A two-helix minibinder against a MarR family regulator

The starting design was a 74-residue minibinder that laid two helices against a largely helical surface of its target, a MarR family transcriptional regulator from Pseudomonadota. All structures and binding outcomes described here were computed, and none was measured.

Target sequence: MARPKSTELTPAEQRIMQVLWRGRAMTVREIAAELSTEHELAYTTVQTLCRILLDKGHVSCEKQGKAFVYQALTVQQEARSQALLGLLKKFFGGSPTLLAQHLLNQEALSPEVAGQLQAQIDRAAAQAAAQDPSAATAAQPQLHVKRPRG

Starting binder sequence: SAEIEREIRMLERKIEATGNLIGDNAMALVGKMKAGESSPEEQKEYMTTIFILMRRLIGTIMRLIEAKEELAAQ

The binder's first helix ran from the target's A125 and I121 past R80 to L87 and F91, with salt bridges from binder K14 to target D122 and binder D24 to target R80. The second helix faced a nonpolar stretch that included the target's F92, L99, L103 and L117. Each design below was compared with the baseline, the best design up to that point. Mutations always refer to the binder, and the residues they touched belong to the target unless stated otherwise.

The first design was D24->N/M27->L. D24 had formed the salt bridge with R80, while M27 had rested on W21, A79, R80 and A83 and made a backbone hydrogen bond with Q14. The result was a predicted loss, with no reliable placement of the binder. Removing the charge or shortening the nonpolar side chain could each have been responsible.

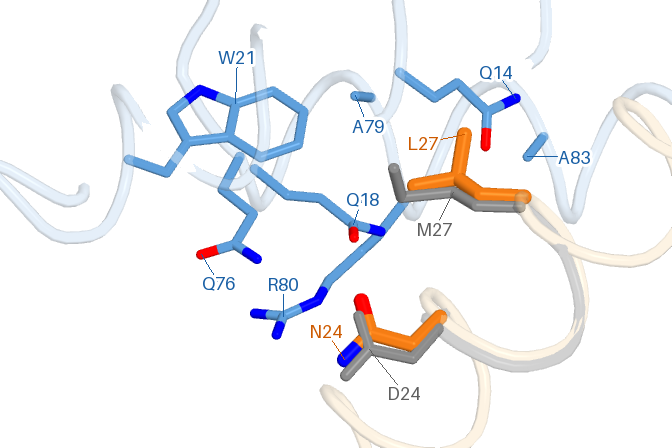
D24->N/M27->L overlaid on the baseline pose near target Q14, W21 and R80, with old side chains gray, new ones orange and target residues blue. Here and below, any dashes link polar atoms that lie close in one sampled model; a bond that most other predictions lack is treated as absent in the text.

M33->W/I52->R altered both helices, where M33 had touched K90 and F91, and I52 had touched L109 and L117. This brought a predicted loss and an uncertain pose. Tryptophan may have been too bulky, or arginine too polar for a place between leucines.

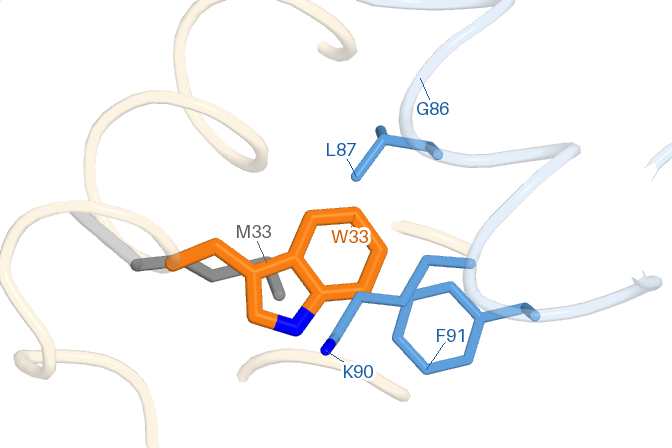
M33->W overlaid on the baseline pose beside target L87, K90 and F91.

F51->Q replaced a ring that had lain against F92, L99 and L103. It gave a predicted loss, and the binder had no dependable position. An amide probably made a poor partner for these three hydrophobic side chains.

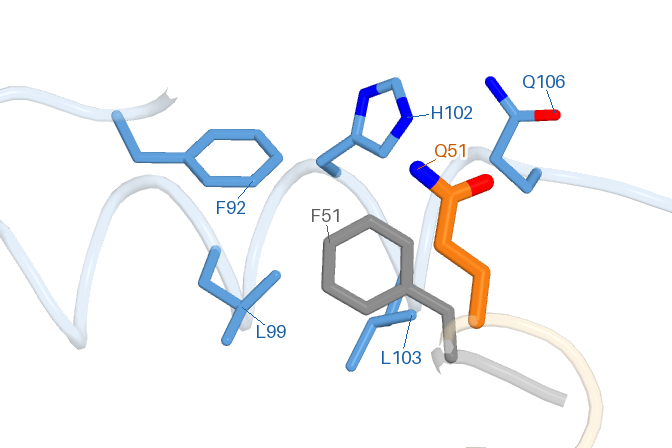
F51->Q among target F92, L99, H102 and L103.

In A17->L/M54->W, the original alanine had sat against A124 and A125, and the methionine against L84 and L103. A predicted loss followed, again without a trustworthy pose. Both mutations added bulk, so crowding at either site was plausible.

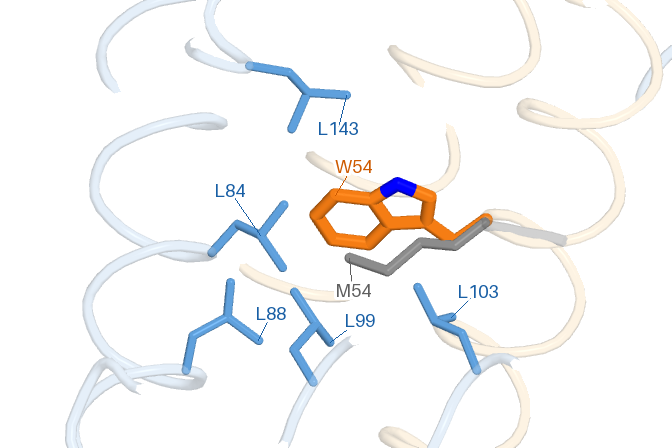
M54->W overlaid on the baseline pose near target L84, L88, L99 and L103.

Next came R13->Y/T49->I. R13 had contacted A125, and T49 had only grazed L117. The pair produced a predicted gain and became the baseline. Y13 lay along A125, A128 and A129 and hydrogen-bonded to D132, while I49 settled against L117. Either could have helped, since tyrosine offers a flat face to alanines and isoleucine suits a leucine better than polar threonine does.

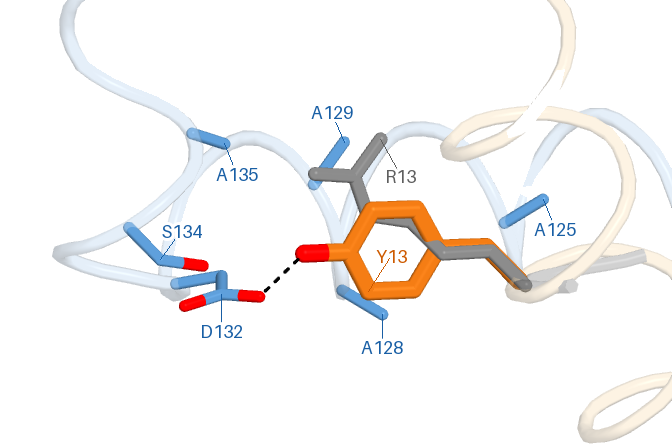
R13->Y alongside target A125, A128, A129 and D132.

M47->K changed a second-helix methionine that had leaned on L87 and F91. The predicted loss was large, and no convincing pose remained. Lysine is similarly long and flexible, so the likely problem was a charge in a greasy site.

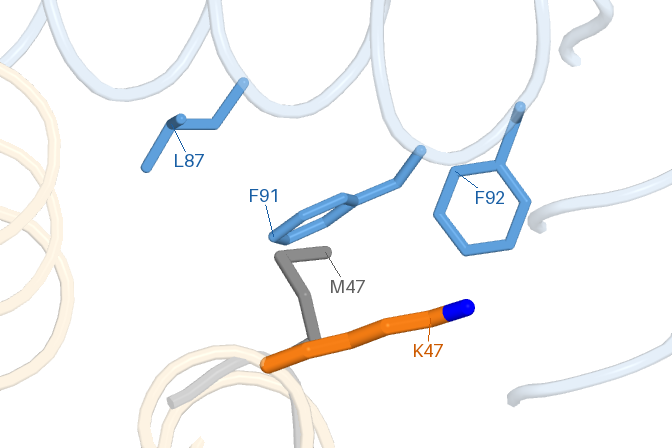
M47->K facing target L87, F91 and F92.

I52->L/L53->F varied two neighbors, the first touching L109, A114 and L117, the second L117 and I121. Predicted binding was about unchanged, and the baseline stayed. L52 gave up A114 and F53 added Q120, while binder I49 lost L117. The swaps seemed to redistribute packing without improving it.

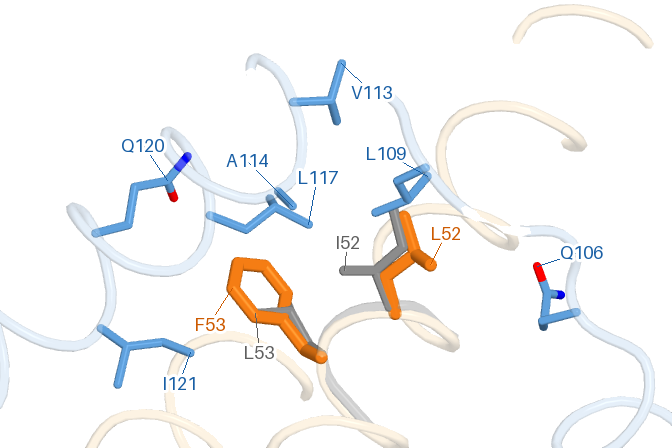
I52->L/L53->F near target L109, A114, L117, Q120 and I121.

K34->E reversed a charge late in the first helix, where the lysine had touched E8 and T10 and lain close to the target's own K56. This was a predicted gain and was carried forward. E34 still touched E8, and binder M27 gained packing against Q14. Relief of repulsion from the target's lysine may have helped, but E34 now sat near a like charge on E8, so the contacts did not fully explain the result.

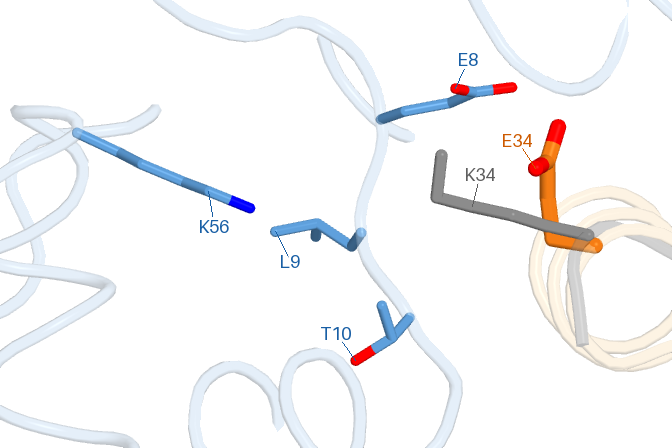
K34->E near target E8, T10 and K56.

F51->I/R56->K changed the ring that contacted F92, L99, H102 and L103, along with the arginine that hydrogen-bonded to Q118. With a predicted gain, both joined the baseline. I51 kept all those partners except L99, and binder K56 preserved the hydrogen bond. No new contact accounted for the gain. Taken with the earlier glutamine, it suggested that position 51 needed a hydrophobic side chain, though not necessarily a ring.

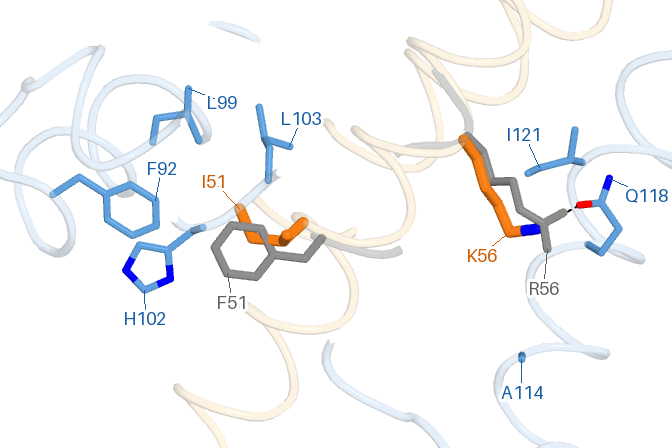
F51->I/R56->K with target F92, L99, H102, L103 and Q118.

I49->R/L53->F replaced two residues that both rested on L117. It made little predicted difference and was not kept. R49 still touched L117, perhaps through the nonpolar stem of its side chain, and F53 reached both L117 and I121.

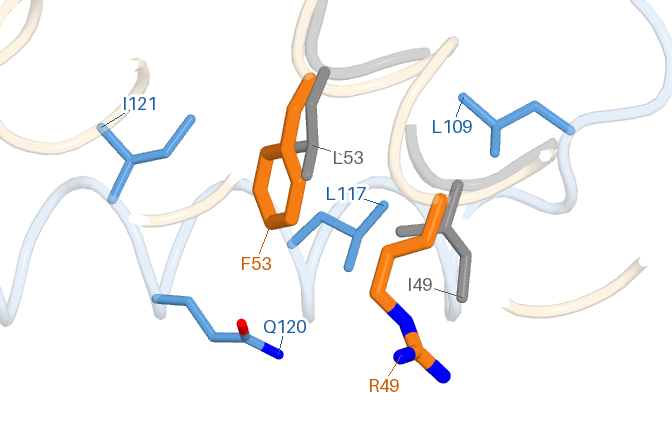
I49->R/L53->F beside target L117, Q120 and I121.

In V30->G/I50->F, the valine had contacted E8, A83 and L87, whereas the isoleucine had scarcely reached L84 and L87. The design showed a predicted gain and took over as the baseline. G30 only brushed E8, but F50 nestled among L84, L87, L88, F92 and L99. The ring plausibly filled an underused hydrophobic pocket, although removing the valine may also have let the helices settle differently.

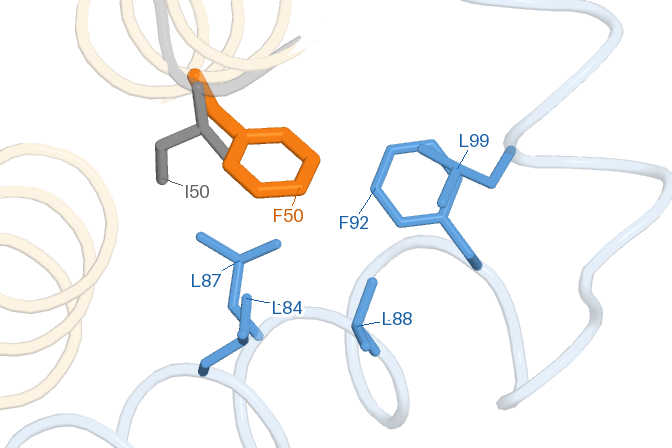
I50->F among target L84, L87, L88, F92 and L99.

L29->M/M54->K changed the leucine lying on F91 and the methionine lying on L103. A large predicted loss resulted, and the binder could not be placed with confidence. A charge beside L103 seemed the likelier cause, but the mutations were not tested separately.

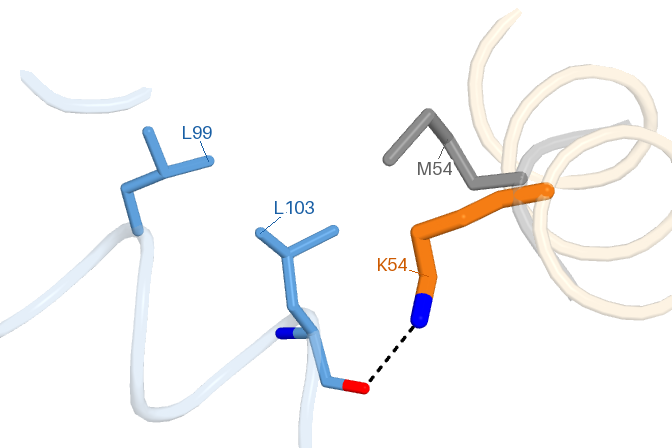
M54->K near target L99 and L103.

K32->Y/M54->E replaced a lysine that had skimmed P11 and, again, the methionine on L103. The outcome was a predicted loss. Y32 packed against P11 and E54 still reached L103, but binder F50 lost L88 and binder I51 lost H102 and Q106 while picking up L109. A carboxylate may have unsettled this nonpolar cluster, though the tyrosine could have contributed.

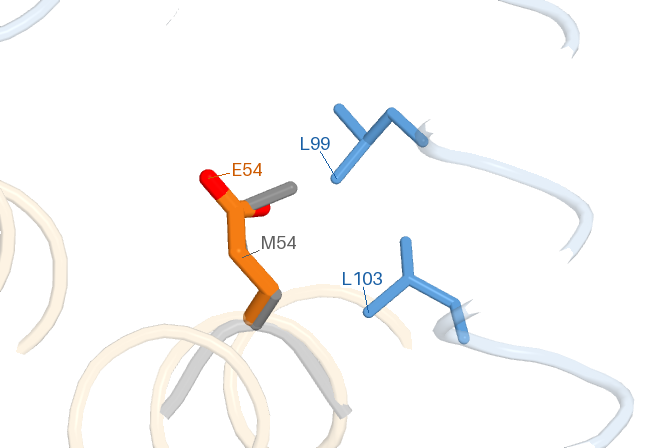
M54->E near target L99 and L103.

D24->S/E34->D shortened the residue salt-bridged to R80 and the one touching E8. This caused a large predicted loss. S24 made a hydrogen bond to R80 in place of the salt bridge, D34 sat near the like charge of E8, and binder N20 lost its hydrogen bond to Q77. Both designs that neutralized D24 had now fared worse, consistent with a useful charge pair, but each carried a second mutation.

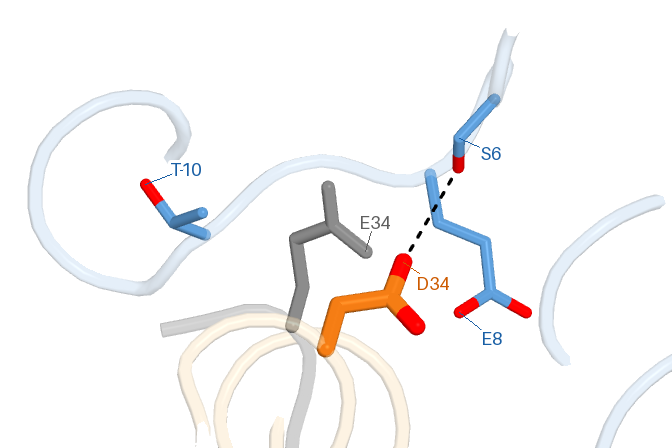
E34->D beside target S6, E8 and T10.

Y13->R/G23->A restored the original arginine and added a methyl group at position 23. Y13 had covered A125, A128 and A129 and bonded to D132, while G23 had lightly touched R80 and A83. The predicted loss was large. R13 kept the alanines but lost D132, A23 pressed on R80, and binder I22 lost L84. Either the missing tyrosine or crowding by the methyl group could explain it.

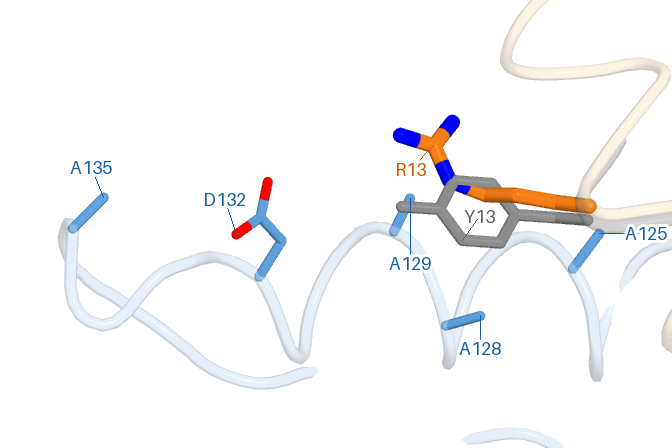
Y13->R along target A125, A128, A129 and D132.

A17->G/I49->R changed the alanine now resting on I121 and the isoleucine on L117. It led to a large predicted loss. G17 hardly touched A124 and A125, R49 had no consistent partner, and binder K14 lost both I121 and its salt bridge with D122. Because R49 had been tolerated in an earlier pair, suspicion fell on glycine, which removes packing and tends to destabilize helices.

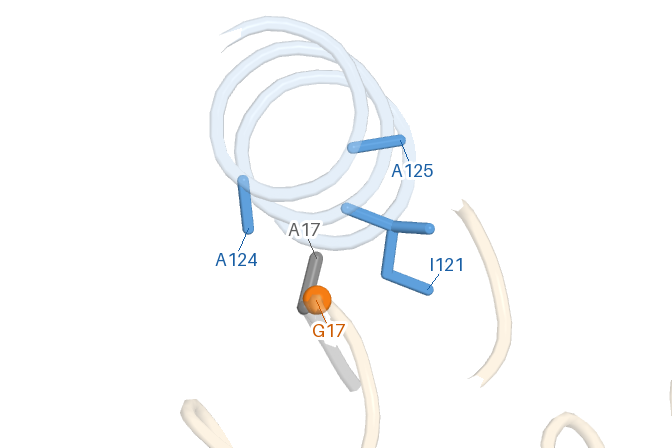
A17->G opposite target I121, A124 and A125.

A17->M lengthened that same alanine on I121, this time with no other mutation. It gave a large predicted loss. M17 contacted A124 and P141 instead, and on the other helix binder F50 lost L88 and binder I51 lost H102. The longer side chain probably did not fit and shifted the binder.

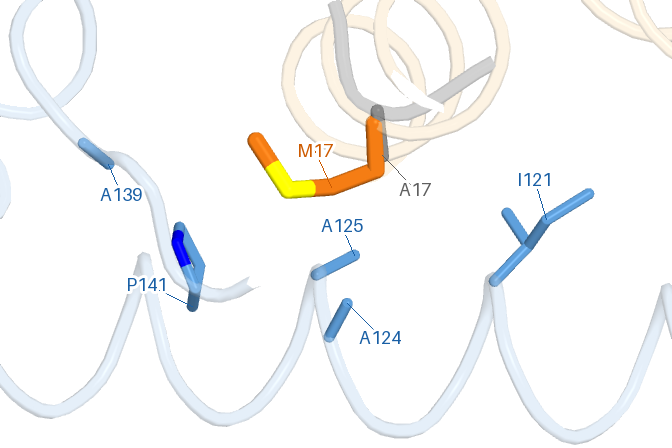
A17->M near target I121, A124, A125 and P141.

A26->G removed a methyl group that had sat against A83 and L87. A predicted loss followed, with G26 making only slight contact with either residue. Lost packing and a less stable helix were both reasonable explanations.

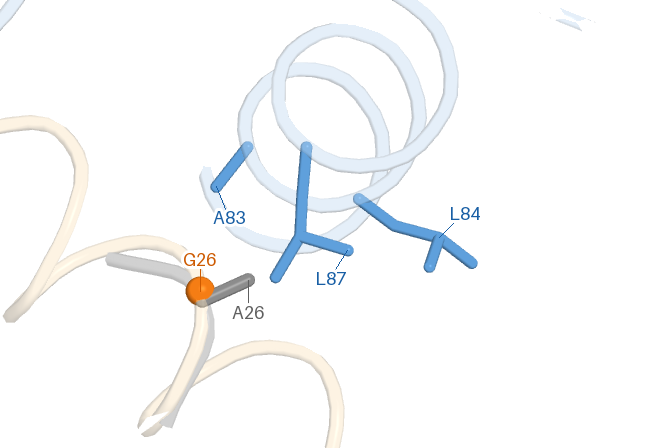
A26->G facing target A83, L84 and L87.

The best design overall was therefore the baseline reached with V30->G/I50->F, carrying R13->Y/V30->G/K34->E/T49->I/I50->F/F51->I/R56->K in total. It showed a large predicted gain over the start and a confidently modelled interface.

Final binder sequence: SAEIEREIRMLEYKIEATGNLIGDNAMALGGKMEAGESSPEEQKEYMTIFIILMRKLIGTIMRLIEAKEELAAQ

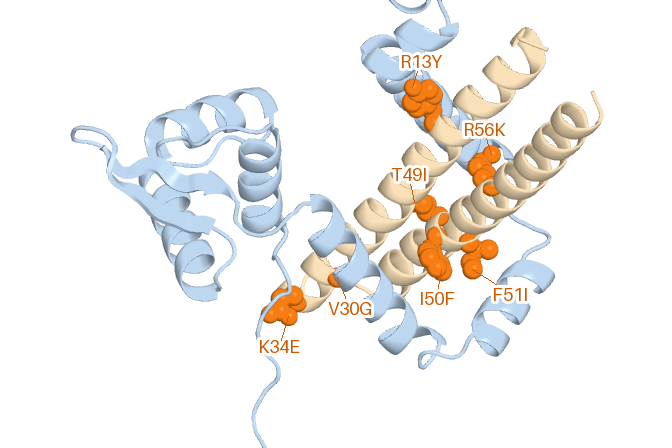
The whole final complex, with the target pale blue, the binder pale orange and side chains that differ from the start as orange spheres.

For this target, the predictions favored a hydrophobic center, with binder M47, F50, I51 and M54 covering the target surface from L84 and L87 through F91 and F92 to L103. They argued against a charge at binder position 47 or a polar amide at 51 and, from paired mutations only, against charge or extra bulk at 54. Positions 49 and 53, by the target's L117, seemed more forgiving, and position 52 accepted leucine as well as isoleucine.

On the binder's first helix, the predictions favored alanine at 17, where both larger and smaller residues appeared in poorer designs, and alanine over glycine at 26. Glutamate was preferred to lysine at 34. With less certainty, they also supported keeping binder M27 against target W21, and polar partners around the hydrophobic center: binder Y13 for target D132, K14 for D122, D24 for R80 and K56 for Q118.